# Minibinder replacements against a DUF5655 domain

The binder covers a patch of β-strands and adjoining loops on a DUF5655 domain-containing protein from Erythrobacteraceae. This surface mixes small and hydrophobic residues with histidines and charged side chains.

Target sequence: MSVENFDHSCDRLSAIVDKALYDRLAWERNVGPKLERLVGLLKGAFAAREEFELSEEGATRDIKRYVIKVHGNRVLAVSVTIHNGQAVMAGGEIERSRFAVAHVEPITADPDAIDEEWMARALQSIFARVNPRNTGGEEAADNQAYNQHPQAASE

Starting minibinder, 87 residues: MFEGLTKEDVLNLDNIERYFSSPEIAREFFKFILERFGNEFFKEFLRSFGLDVDVDDEEEVENIFDAVADHRDLFIYLFEENFEELR

Here is the predicted structure of the unmutated complex.
Amino acid sequence: MSVENFDHSCDRLSAIVDKALYDRLAWERNVGPKLERLVGLLKGAFAAREEFELSEEGATRDIKRYVIKVHGNRVLAVSVTIHNGQAVMAGGEIERSRFAVAHVEPITADPDAIDEEWMARALQSIFARVNPRNTGGEEAADNQAYNQHPQAASE
Amino acid sequence: MFEGLTKEDVLNLDNIERYFSSPEIAREFFKFILERFGNEFFKEFLRSFGLDVDVDDEEEVENIFDAVADHRDLFIYLFEENFEELR
């Protein structure tokens, strides 16, 4: 009883003295480890893929942003954050990149429920939205036509 | 393009998606807020997204401009979720 009351009193006093600093410390205590785990899962997803490389670019304390390079090419950005107790992950198109990324709602999950499988599926969902920019040539059209008439293939 | 927006308008955006309709517009919107209203207000604006950015650090400011241009859907999500949390 008294230990819990003392901790509560400390929290009240700390917040009265400097609300912004208290909130920052609370964030670091309750959010930082979850964000670190989310980042670890993201980095770990490519452990067996030597042609993939992650570069942290444009990150802030609250948002960790990674450019994903494939065969040395900057293909897309992935950002992760913890927001309102949720893991939030978003794919994004890099300016002046040869690749477009279609818009999609951010992927969210309970940070205590995420694991390697969740991360792989989330990345797969994001990767499905990546297409070459300016290479909408004959090969892309053939893929669309084939997908529209798969039963017509008599190979 | 952002002419006529007040500080109150910016903290309570009704139709936020129009300000994030392209990478260029989103970047220019954030730059406008910083230039028009200054560093202290820009910090408060970023807190409406649940972000605590060092607005006196030019590198962090440029990083946030790049992030918003690349991740417009994320920023819309953060604004709407943080706005509802404050209610």

All structures and binding effects here come from computation and still await testing in the laboratory. Each design is built on the current lead, initially the starting minibinder, and compared with it. Replacements are always in the binder.

## N82→E

N82, in helix 5, only grazes target H83 and N84. Its replacement is predicted to be neutral, so the lead stays. E82 rests against target H83, with no apparent benefit from the added charge.

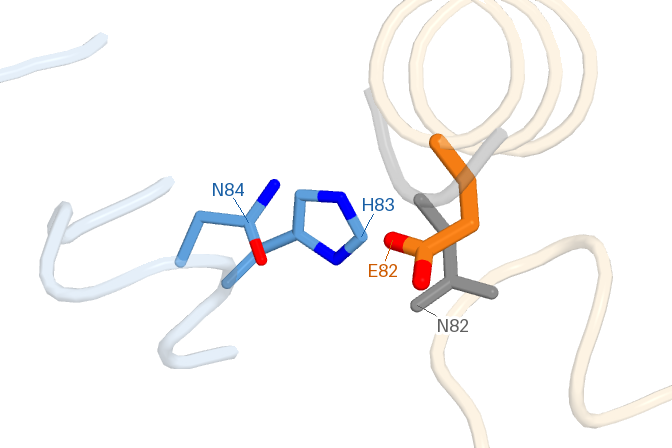
N82→E near target H83 and N84, with the old side chain gray, the new one orange and target residues blue. These views use one predicted model apiece and draw its polar contacts as dashes; a bond that most other predictions lack is treated as absent in the text.

## H71→Y + Y77→F

Loop residue H71 lies over target A77, V78, S79, G91 and G92 and hydrogen-bonds to S79. Y77, in helix 5, meets target V88, P106 and T108. Predicted affinity is lower, and the pair is dropped. No reliable binding geometry emerges, leaving it unclear whether the larger ring at 71 or the missing hydroxyl at 77 is responsible.

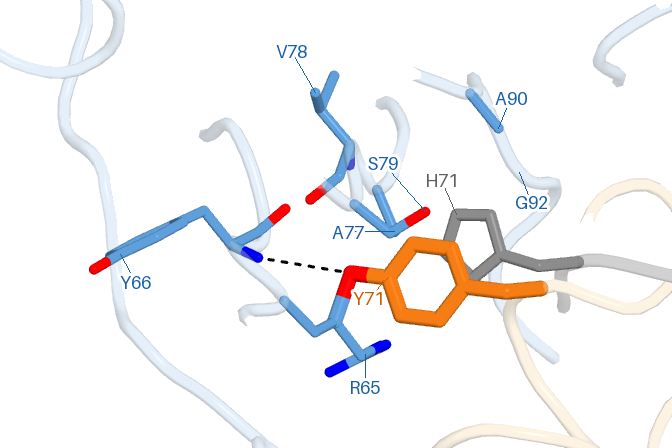
H71→Y with target R65, Y66, A77, V78, S79, A90 and G92.

## F49→R + L74→R

F49, in helix 3, brushes target H83, while L74, in helix 5, sits against target A90. The design underperforms badly in silico and is discarded. Its placement is uncertain, but long, charged side chains may fit poorly where hydrophobic ones stood.

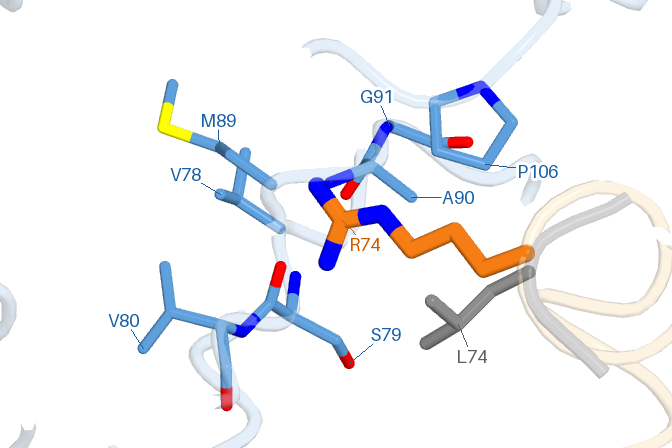
L74→R laid onto the earlier design's pose, near target V78, S79, A90 and G91.

## L78→H + E81→F

Both helix 5 residues lean on target H83, with backbone hydrogen bonds from L78 to target H83 and from E81 to target N84. The modelled interaction gets much weaker, and the lead is unchanged. The new rings might crowd the target histidine, though there is no dependable pose to show this.

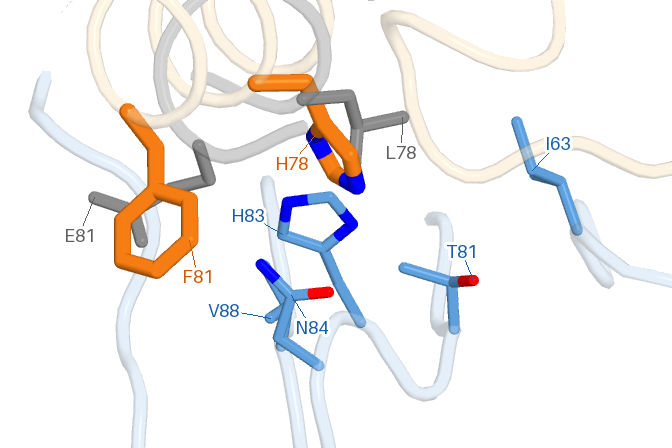
L78→H + E81→F with target I63, T81, H83, N84 and V88.

## H71→F + E80→R

H71 covers the strand residues around target S79, its hydrogen-bond partner, while E80 in helix 5 has no persistent target contact. The pair is predicted to stabilize the complex and becomes the current lead.

F71 gives up the hydrogen bond but keeps the packing and extends it to target R65 and A90. R80 has no persistent partner either. A flat, nonpolar ring plausibly suits a surface where alanines and glycines leave the backbone accessible, although neither replacement is tested alone.

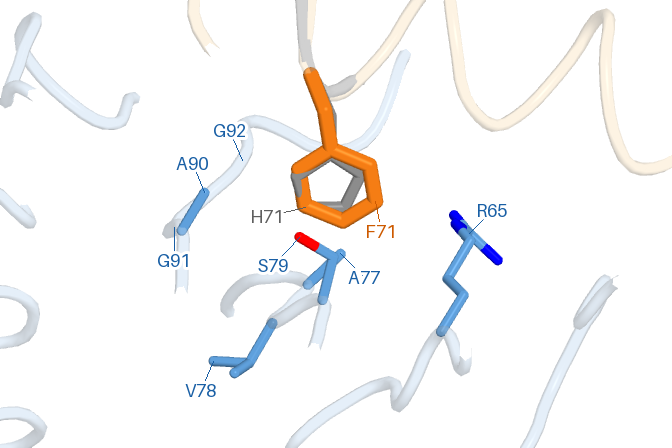
H71→F with target R65, A77, V78, S79, A90, G91 and G92.

## A69→Y

A69, in helix 4, hardly reaches target E95. With tyrosine, predicted affinity is higher, and this design takes the lead. Y69 lies against target E95, while binder P23 and E24 lose their contacts with that glutamate. The gain may reflect both the ring's added surface and reduced repulsion between binder E24 and target E95.

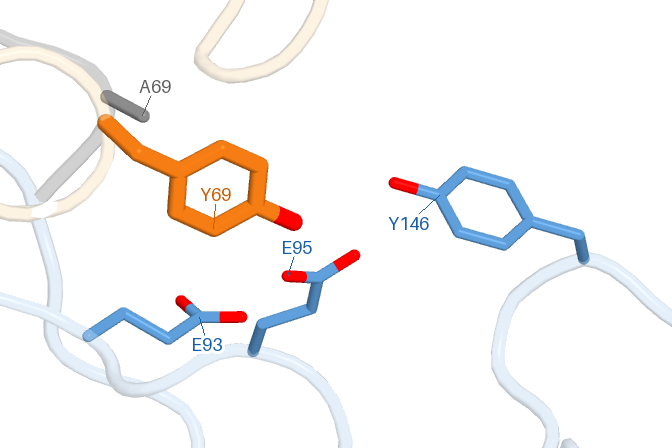
A69→Y with target E93, E95 and Y146.

## E24→L + F71→I

E24, in helix 2, now has no lasting target contact, whereas F71 spans the alanine- and glycine-rich patch. The pair is predicted to be deleterious and is not kept.

L24 just brushes target E95, and I71 retains only target R65 and S79. Binder L74 gains target V88, but binder L51 loses target D62 and binder N63 loses its hydrogen bond to target A59. A branched side chain probably covers this patch less well than a ring, though L24 may contribute.

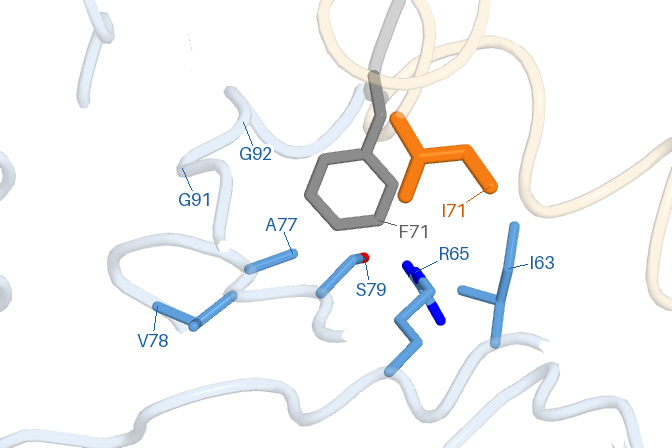
F71→I with target I63, R65, A77, V78, S79, G91 and G92.

## D52→W

Loop residue D52 forms a salt bridge with target R61 and a backbone hydrogen bond with target D62. Predicted affinity is essentially unchanged, so aspartate stays. W52 keeps the backbone bond and meets target D23, R24 and W27, while binder V53 gains contacts with target T60 and D62. These may offset the loss of the salt bridge and of binder D70's contact with target A77.

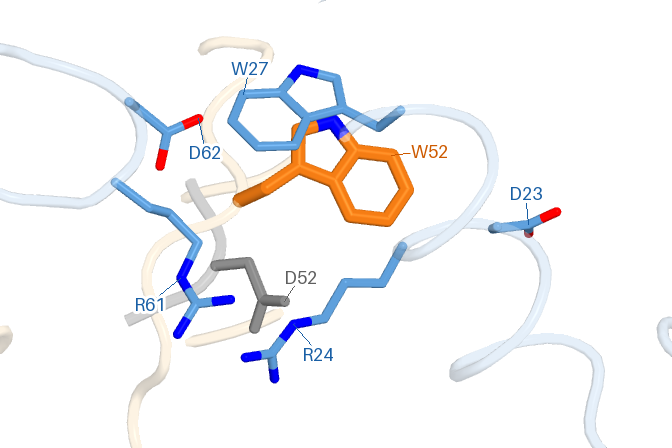
D52→W with target D23, R24, W27, R61 and D62.

## N63→Y + D70→G

In helix 4, N63 touches target G58 and hydrogen-bonds to the backbone of target A59. D70 pairs with target R65 and touches target A77. The replacements are predicted to destabilize the complex severely and are set aside. No trustworthy pose results. Losing polar anchors could be the cause, and glycine may also loosen the helix.

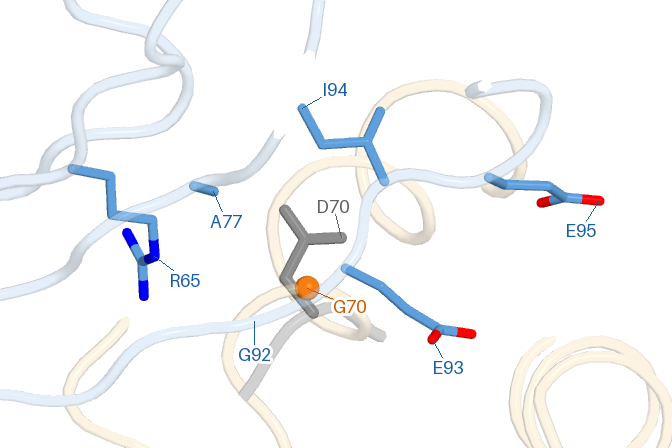
D70→G with target R65, A77, G92, E93, I94 and E95.

## R27→L + R72→A

R27, in helix 2, forms a salt bridge with target E95, and R72, in helix 5, hydrogen-bonds to target H103. The modelled interaction weakens, so both arginines remain. Neither new residue holds a target contact, and binder D70 leaves target A77. The shorter, nonpolar side chains presumably cannot substitute for these polar links.

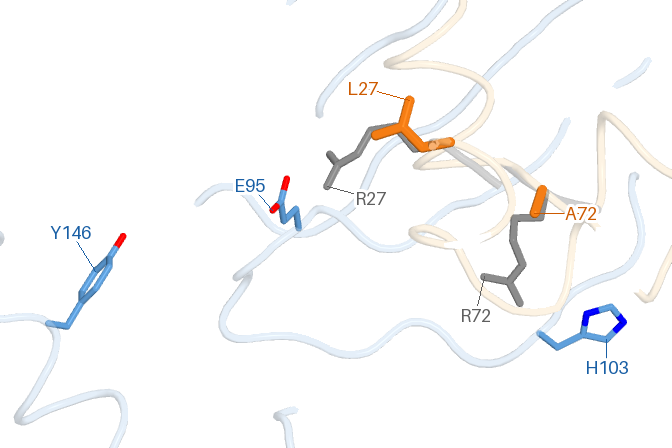
R27→L + R72→A with target E95, H103 and Y146.

## D52→Y + I64→V

D52 links to target R61 and D62, and I64, in helix 4, rests on target T60. This design performs about as well as the lead in silico and is not adopted. Y52 loses the salt bridge, and V64 scarcely reaches target T60. Backbone hydrogen bonds to target D62, retained at binder 52 and gained at binder V53, may compensate.

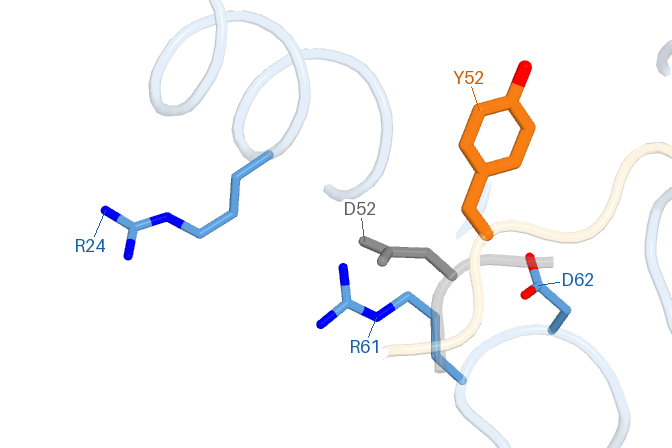
D52→Y with target R24, R61 and D62.

## R27→F

R27 supplies the positive charge opposite target E95. Phenylalanine is predicted to destabilize the complex and is rejected. F27 finds no stable partner, and a new backbone hydrogen bond from binder D52 to target R61 does not make up the difference. Both nonpolar residues tried at 27 accompany a loss, suggesting that the salt bridge matters.

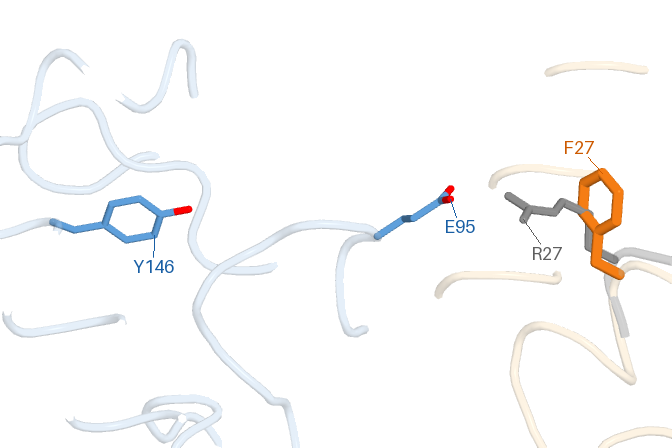
R27→F with target E95 and Y146.

## L51→V + I64→A

Loop residue L51 sits against target D62 and I63, and I64 against target T60. Predicted affinity falls, and the lead holds. V51 keeps only target I63, A64 loses steady contact, and binder D70 comes off target A77. Shortening both side chains likely leaves this target loop too loosely packed.

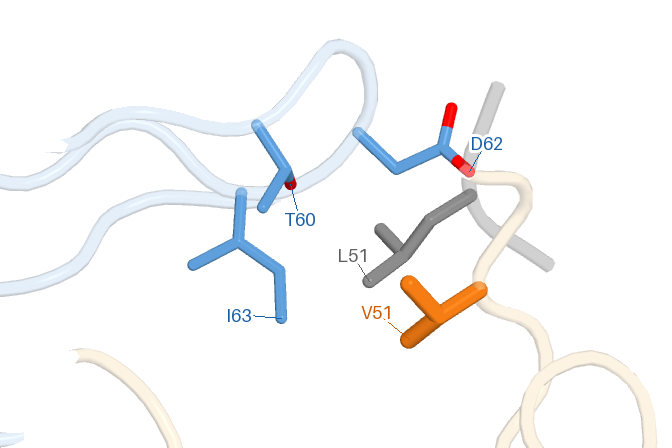
L51→V with target T60, D62 and I63.

## R72→P

R72 hydrogen-bonds to target H103. Proline is predicted to be neutral and is not carried forward. P72 makes no lasting contact, while binder D52 gains a backbone hydrogen bond to target R61 and binder L74 settles on target A90. The arginine's bond seems dispensable, pointing to position 27 as the likelier problem in R27→L + R72→A.

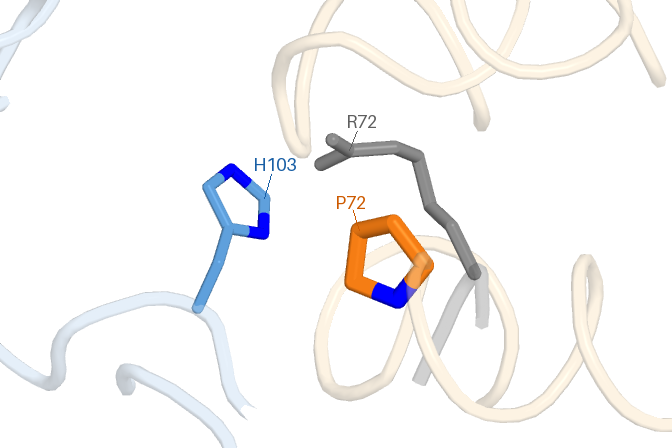
R72→P with target H103.

## F49→L + D73→S

F49 makes glancing contact with target H83. D73, in helix 5, rests on target H103 and hydrogen-bonds to it and to the backbone of target V104. The design outperforms the current lead in silico and replaces it.

L49 still only skims target H83. S73 loses the hydrogen bond to target H103, but keeps the other contacts and adds target P106. Binder R80 gains a salt bridge with target E105 and binder N82 a hydrogen bond with target H83, while binder D70 loses target A77. A small, uncharged serine may let helix 5 seat better, but its effect cannot be separated from that of L49.

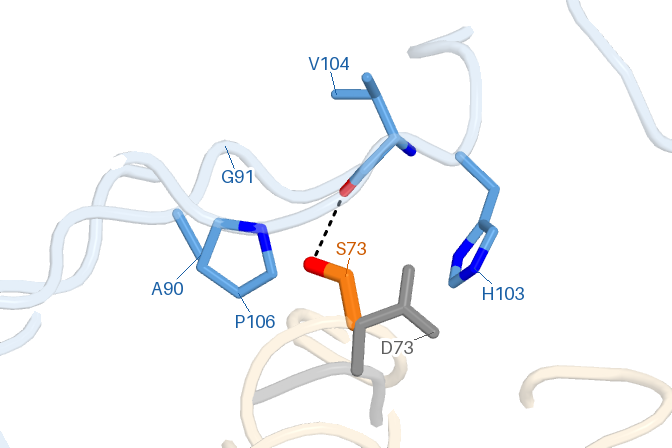
D73→S with target A90, G91, H103, V104 and P106.

## D52→W + N82→E

D52 still links to target R61 and D62, and N82 now hydrogen-bonds to target H83. Predicted affinity is far lower, and the pair is abandoned. Each replacement looked neutral in an earlier background, and without a credible pose the contacts offer no explanation.

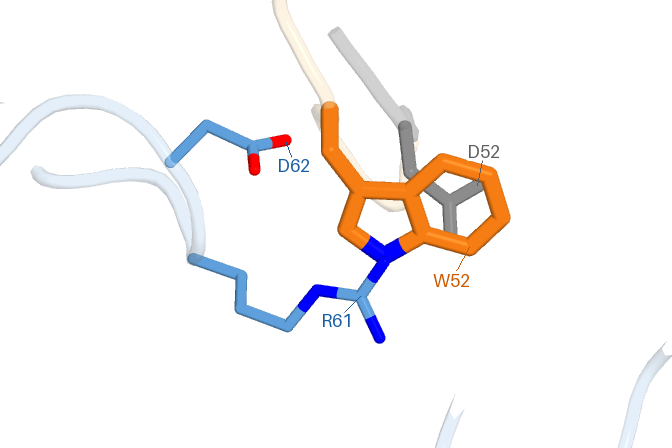
D52→W laid onto the earlier design's pose, with target R61 and D62.

## N82→E

Here N82, the hydrogen-bond partner of target H83, changes alone. The replacement is predicted to be strongly deleterious, so asparagine stays. E82 touches target H83 and hydrogen-bonds to target H83 and N84, so its contacts do not explain the loss. This replacement could account for the preceding result, and its earlier neutrality suggests that the effect depends on the rest of the binder.

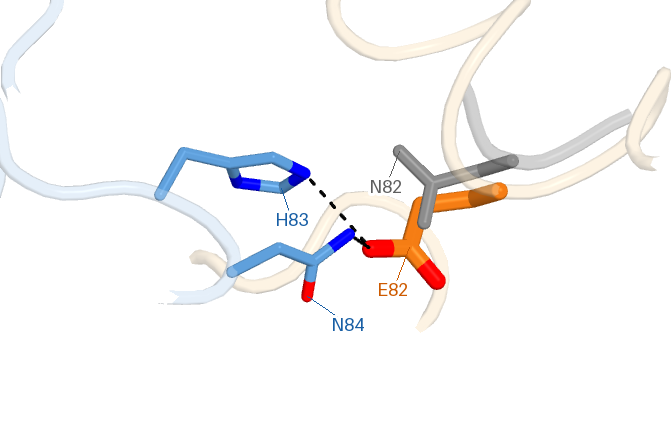
N82→E with target H83 and N84.

## The resulting design

The best design carries F49→L + A69→Y + H71→F + D73→S + E80→R. It far outperforms the starting minibinder in silico, and its interface is modelled with confidence.

Final sequence: MFEGLTKEDVLNLDNIERYFSSPEIAREFFKFILERFGNEFFKEFLRSLGLDVDVDDEEEVENIFDAVYDFRSLFIYLFRENFEELR

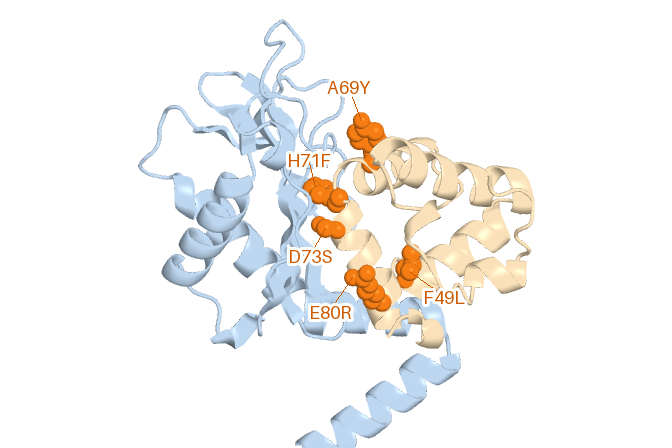
The whole complex, with the target pale blue, the binder pale orange and side chains that differ from the start as orange spheres.

## What this target wants from a binder

The predictions favor phenylalanine at binder 71, over the target's small strand residues, and tyrosine at 69 with arginine at 27 beside target E95. The leading design also sets a small polar serine at 73 against the target H103–P106 loop, with binder R80 opposite target E105, D70 opposite target R65 and N63 bonded to the backbone of target A59. Binder L51, I64, L74, F75, Y77 and L78 supply hydrophobic packing. Apart from positions 27 and 69, support for these choices comes from paired replacements or contacts alone.

Binder 52 and 72 appear more tolerant. The predictions argue against nonpolar residues at 27, and against glutamate at 82 in the final background. They also disfavor shortening 51 and 64 together, arginines at 49 and 74, rings at 78 and 81, and removing the polar side chains at both 63 and 70.